User: What surface does this nanobody cover on its target, a peptidase inhibitor from Pseudomonas?

Target: MPNNPDQCDVSVAQYTLGQKCTPELLEEVRALANGAPVRATGPTYPSTFDRRPRRINLHTNADRIIISIHCG

Starting nanobody: QVQLQESGGGLVQAGGSLRLSCAASGRTFSTSLMGWYRQAPGKEREFVATINQKGGTSYADSVKGRFTISRDNAKNTVYLQMNSLKPEDTAVYYCAAIDPSRVGVYLRNPTIYDYWGQGTQVTVSS

In silico complex, binder last:
Amino acid sequence: MPNNPDQCDVSVAQYTLGQKCTPELLEEVRALANGAPVRATGPTYPSTFDRRPRRINLHTNADRIIISIHCG
Amino acid sequence: QVQLQESGGGLVQAGGSLRLSCAASGRTFSTSLMGWYRQAPGKEREFVATINQKGGTSYADSVKGRFTISRDNAKNTVYLQMNSLKPEDTAVYYCAAIDPSRVGVYLRNPTIYDYWGQGTQVTVSS
Repeated sequence: MPNNPDQCDVSVAQYTLGQKCTPELLEEVRALANGAPVRATGPTYPSTFDRRPRRINLHTNADRIIISIHCG
Repeated sequence: QVQLQESGGGLVQAGGSLRLSCAASGRTFSTSLMGWYRQAPGKEREFVATINQKGGTSYADSVKGRFTISRDNAKNTVYLQMNSLKPEDTAVYYCAAIDPSRVGVYLRNPTIYDYWGQGTQVTVSS
């Protein structure tokens, strides 16, 4: 199946599932993704209305544990 | 079963360079996340650098700008080019590997790696 080149590559961040989301971890994922945009989302982070298909989102629960990863 | 073998260590003066190699045998190398770790006497094993299956890299702050990790999938080999060496870089250097689909792992925590080499000594004299 061909990859969608307009979407982020979530596979480089899969190792983060279950980890506490920290500024250091965000920087690590950005480096491993060759500088792709990366942010945290969830109930303890500010909401935005923008969509960026190439951005990796590390979605967290209230304890800032990463529970899902998606592009947007 | 994967076996990892480091080579290229030795004695070098401060400011010098060394290139370490890690040859892998056994399972498919190209799908593994690979890393370099080091351990000085009396200290805990510490992260140096990692390279993922897509060629993305990450470095410890203490080596950033001086060390470069790379991989050659055709030769099943990972390299660590070490420039501008300091006495503080003296350690046994270990190559390690894990499956990149693993979740909930801290890549800088050496206890999560499935496969390790025997290590190669790097000694940097002043």

Expert: It covers two helical stretches and an adjoining loop. The binder's CDR2 meets target L32 through N52 and S58. In CDR3, residues 103 to 107 lie along target Y15, L17 and Q19, while R108 forms a salt bridge with target E28. All structures and binding outcomes here are predictions, with no measurements behind them.

User: What does S58R+L107K do to the binder?

Expert: Predicted affinity is lower. Beforehand, S58 rests against target L32 and L107 against target Y15; afterwards, no reliable complex emerges. Positive charges may suit these largely nonpolar partners poorly, though neither substitution can be blamed alone.

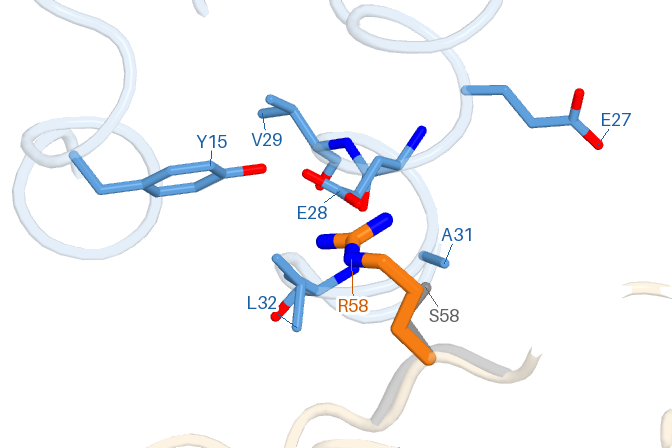
S58R overlaid on the earlier pose, old side chain gray and new orange, with target residues including E28, A31 and L32 in blue. In every panel, a dashed line is a polar contact in that particular model; some don't hold up in repeat predictions, and the text doesn't count them.

User: And G56L+G104Y?

Expert: This design is predicted to bind more weakly. G56 grazes target L32 and N34, and G104 makes backbone hydrogen bonds with target Y15 and L17. The variant cannot be placed confidently, perhaps because one or both sites lack room for a side chain.

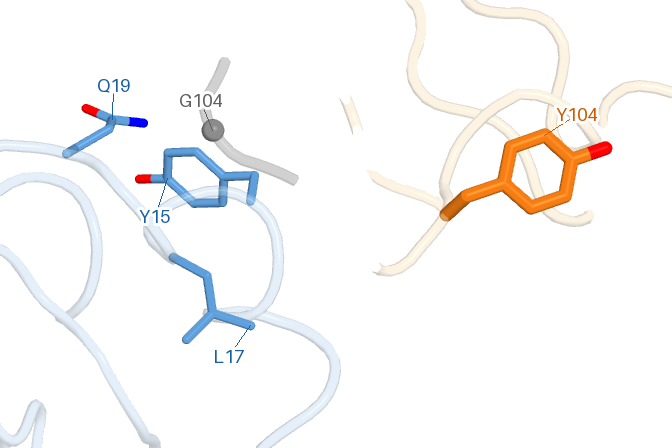
G104Y on the earlier pose, beside target Y15, L17 and Q19.

User: What about G56M+G104I?

Expert: Again, predicted affinity is lower. The same glycines are replaced and the pose is uncertain. Isoleucine branches close to the backbone and could disturb the hydrogen bonds at 104, but methionine may also contribute.

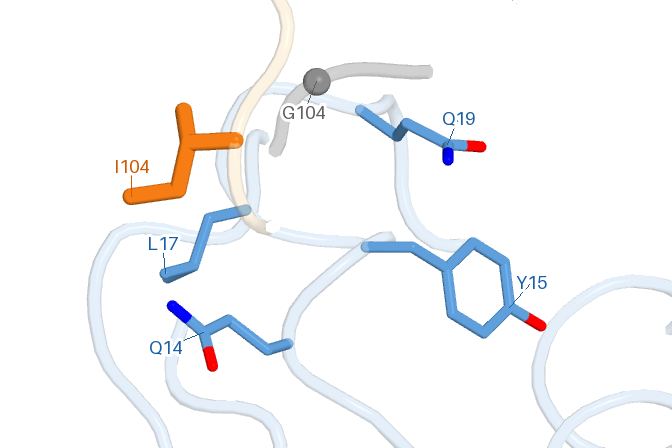
G104I on the earlier pose, with target Q14, Y15, L17 and Q19.

User: How does S58L fare?

Expert: It is predicted to bind far more tightly and becomes the working design. Serine touches target L32, whereas leucine lies against both L32 and E28, plausibly filling space along the helix with nonpolar surface. Binder Q53 also gains a hydrogen bond to target S11, and K54 a contact with target D9.

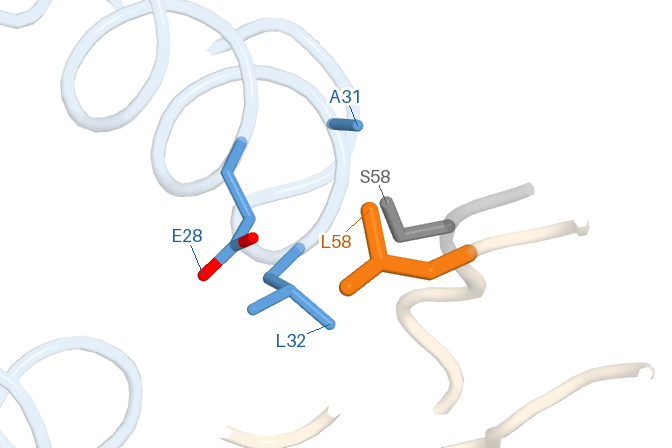
S58L with target E28, A31 and L32.

User: Suppose N52Y is added.

Expert: Predicted affinity is about the same, so N52 stays. Asparagine donates a hydrogen bond to the backbone of target L32. Tyrosine instead contacts target D9, S11 and V12, bonding to D9 and the V12 backbone. Binder L33 and K54 find new contacts, but Q53 loses its bond to target S11 and G104 its bond to target Y15, so gains and losses may cancel.

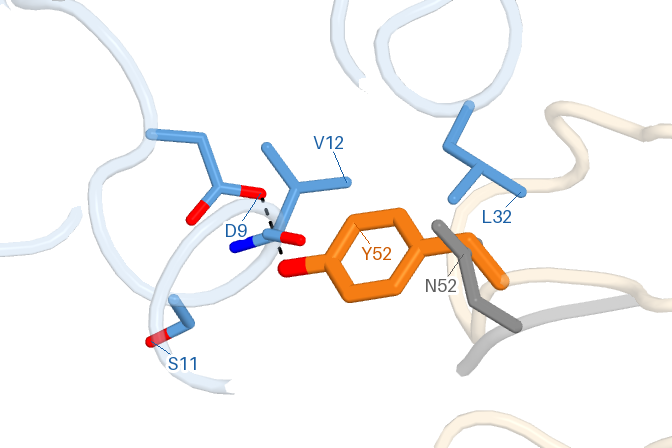
N52Y with target D9, S11, V12 and L32.

User: What comes of G56N+V105Y?

Expert: The pair is predicted to bind more weakly. N56 sits closer than glycine against target L32 and N34, bonding to the L32 backbone. Y105 touches target Y15 but lacks valine's backbone bond to it. Binder Q53 and K54 also lose contacts with target S11 and D9, and these losses may outweigh the additions.

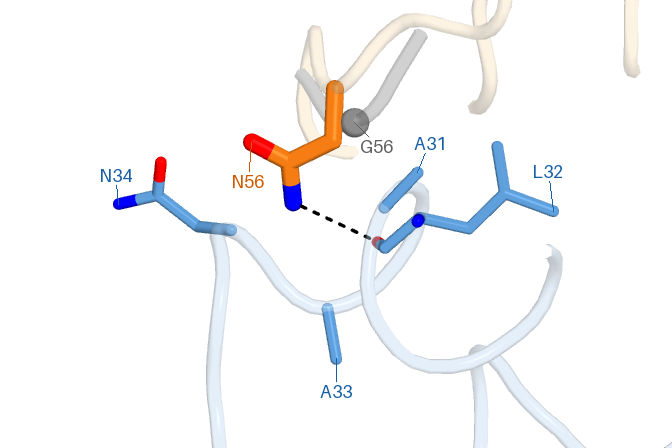
G56N with target A31, L32, A33 and N34.

User: And S101R?

Expert: Predicted affinity is higher, and R101 joins the working design. Serine has no lasting target contact, while arginine just brushes target Q14. Binder V103 now also rests on Q14, so the benefit may come from how the loop settles.

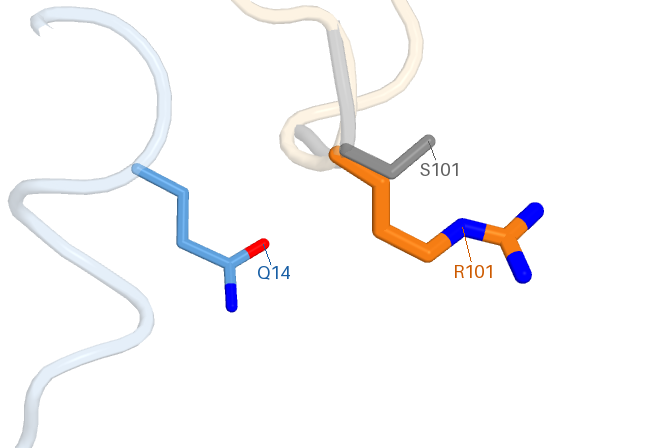
S101R beside target Q14.

User: What does G56S do?

Expert: It is predicted to bind much more weakly. Glycine only skims target A31, L32 and N34; serine presses on L32 and bonds to its backbone. Meanwhile, binder L58 loses target L32 and V103 loses target Q14. Even a small side chain here seems to displace more useful packing.

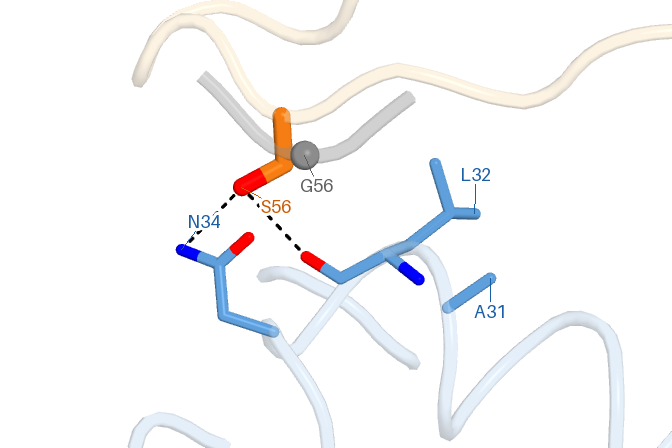
G56S with target A31, L32 and N34.

User: How about S32L+Y106H?

Expert: This design is predicted to bind more tightly, and both substitutions are kept. Histidine retains tyrosine's contact with target Q19 and adds a hydrogen bond, a natural match for a polar ring and a glutamine. The binder's own residue 32, in CDR1, has no steady target contact before or after. H106 offers the more visible explanation, but the two effects are not separated.

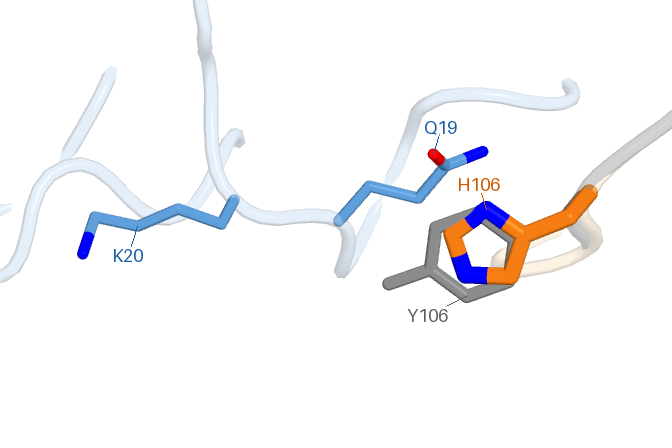
Y106H with target Q19 and K20.

User: What happens with N52F?

Expert: Predicted affinity is far lower, with no dependable pose. Phenylalanine cannot make asparagine's hydrogen bond to target L32, and it lacks the hydroxyl of the tyrosine tolerated earlier. That suggests this position needs a hydrogen-bonding group.

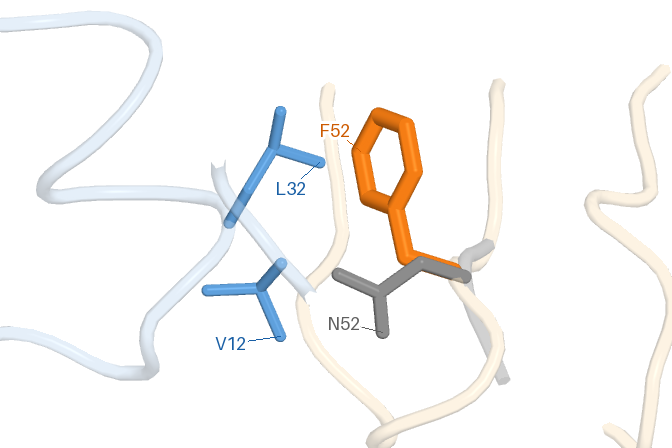
N52F on the earlier pose, near target V12 and L32.

User: And L107W?

Expert: The nanobody is predicted to bind much more weakly. Tryptophan keeps leucine's contact with target Y15 and reaches target E28. However, V105 loses its backbone bond to Y15, and R101 and V103 lose a backbone bond and a contact, respectively, with target Q14. The larger ring probably pushes CDR3 out of place.

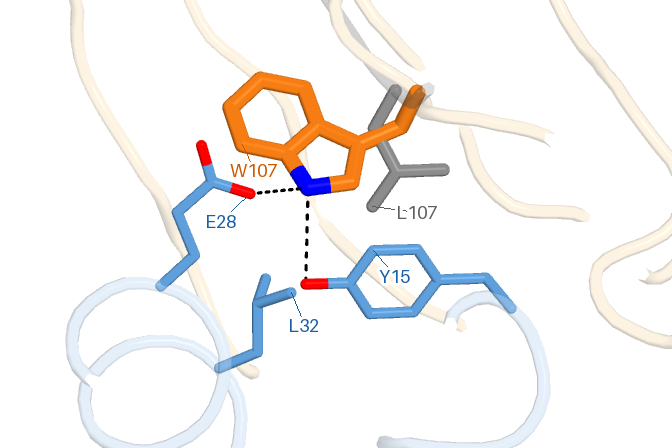
L107W with target Y15, E28 and L32.

User: How does G104R compare?

Expert: Its predicted affinity is far lower. Glycine's backbone bonds with target Y15 and L17 give way to glancing contacts with Y15 and Q19. Binder V103 shifts from target Q14 and L17 onto Y15, and R101 loses its bond to Q14. The loop may depend on glycine's small size or backbone freedom.

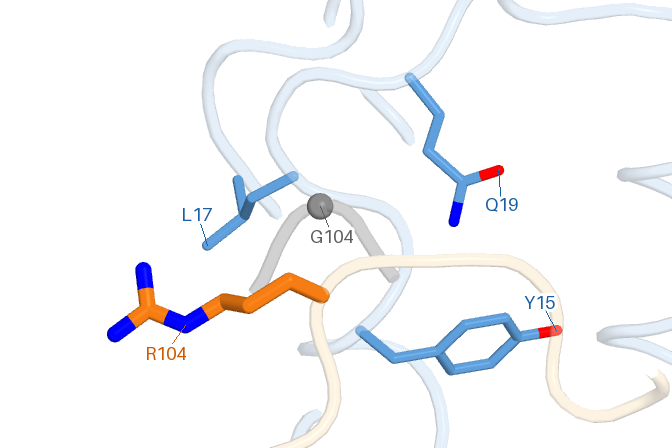
G104R with target Y15, L17 and Q19.

User: What about V103W+L107W?

Expert: Together they are predicted to bind far more weakly. In the working design, V103 fits against target Q14 and L17, and L107 against target Y15; with two tryptophans, the placement is unreliable. L107W is already costly alone, so the effect of V103W is unclear.

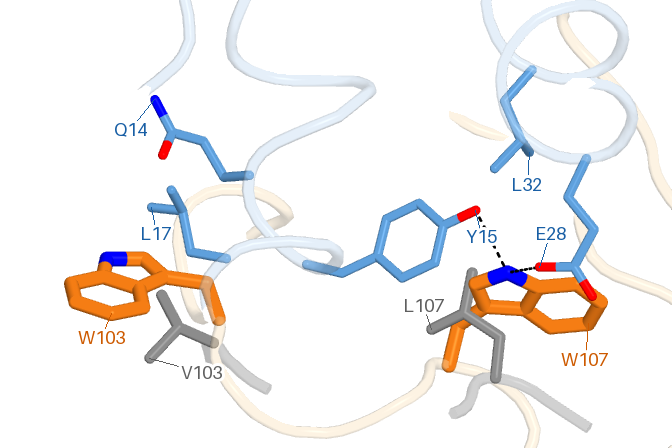
V103W+L107W with target Q14, Y15, L17, E28 and L32.

User: And L58T?

Expert: Predicted affinity is much lower. Leucine spans target E28 and L32, whereas the threonine variant has no trustworthy pose. Like the original serine, threonine is probably too short and polar to cover that patch.

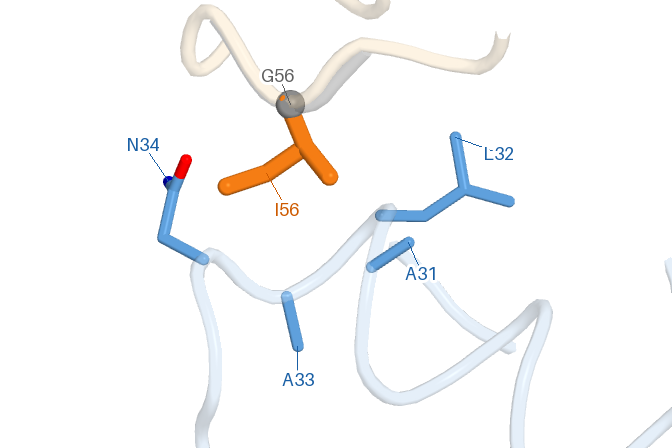
G56I on the earlier pose, with target A31, L32, A33 and N34.

User: What does G56I do by comparison, also as a single substitution?

Expert: It too is predicted to bind far more weakly. Glycine lightly touches target A31, L32 and N34, and with isoleucine the complex is unresolved. Crowding is a likely cause, as with serine here.

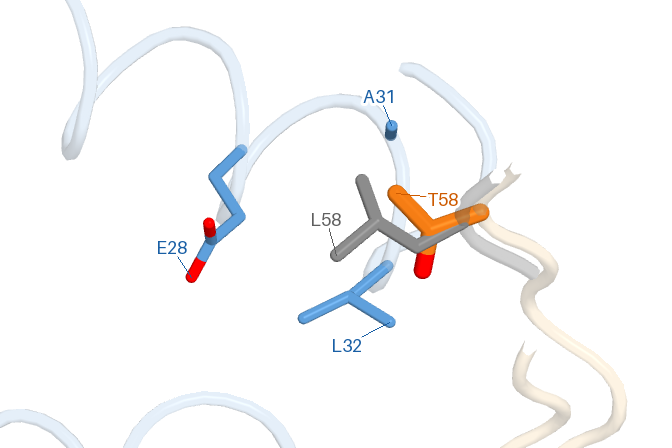
L58T on the earlier pose, with target E28, A31 and L32.

User: What follows from R102Q+R108S?

Expert: Predicted affinity is far lower. R102 only grazes target Q14 and Y15, while R108 pairs with the negative charge of target E28. No convincing pose remains. Losing the salt bridge is the likelier cause, although neither substitution is tested alone.

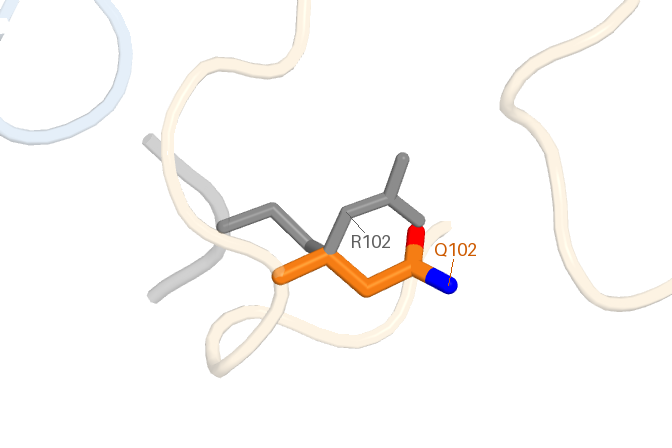
R102Q on the earlier pose, with no target residue close enough to draw.

User: And G56N by itself?

Expert: It is predicted to bind more weakly. Asparagine replaces glycine's light touch with packing against target L32 and N34 and a bond to the L32 backbone, but binder K54 loses its packing against target D9. An extra local hydrogen bond again seems to come at a cost elsewhere.

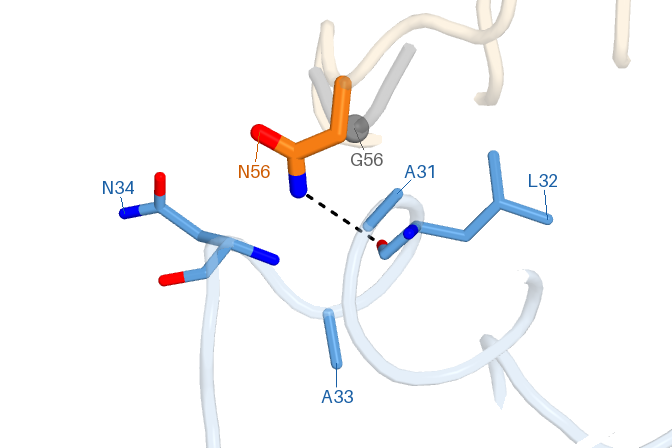
G56N alone, with target A31, L32, A33 and N34.

User: Which design is best overall, and what does this target want?

Expert: The best is S32L+S58L+S101R+Y106H, which has a confidently modelled interface and is predicted to bind far more tightly than the start.

Its sequence: QVQLQESGGGLVQAGGSLRLSCAASGRTFSTLLMGWYRQAPGKEREFVATINQKGGTLYADSVKGRFTISRDNAKNTVYLQMNSLKPEDTAVYYCAAIDPRRVGVHLRNPTIYDYWGQGTQVTVSS

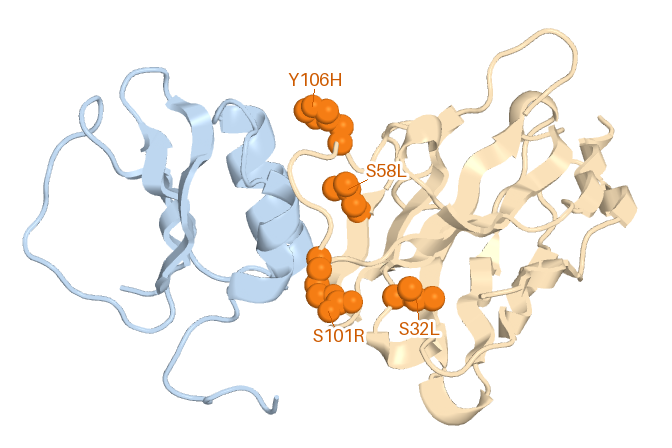
The whole final complex, target pale blue and binder pale orange, with side chains that differ from the start as orange spheres.

In CDR2, the predictions favor leucine at 58 against target E28 and L32, a hydrogen-bonding side chain at 52, and glycine at 56. Binder Q53 adds a hydrogen bond to target S11, and K54 a salt bridge with target D9.

In CDR3, they favor a loop lying close enough for G104 and V105 to bond with the target backbone around Y15 and L17. Moderately sized nonpolar residues at 103 and 107 flank that pairing, with R101 near target Q14, H106 bonding to target Q19 and R108 paired with target E28.

They disfavor replacing glycine at 56 or 104, a short polar residue at 58, phenylalanine at 52 and tryptophan at 107. On this surface, a new contact tends to raise predicted affinity only when the existing ones survive.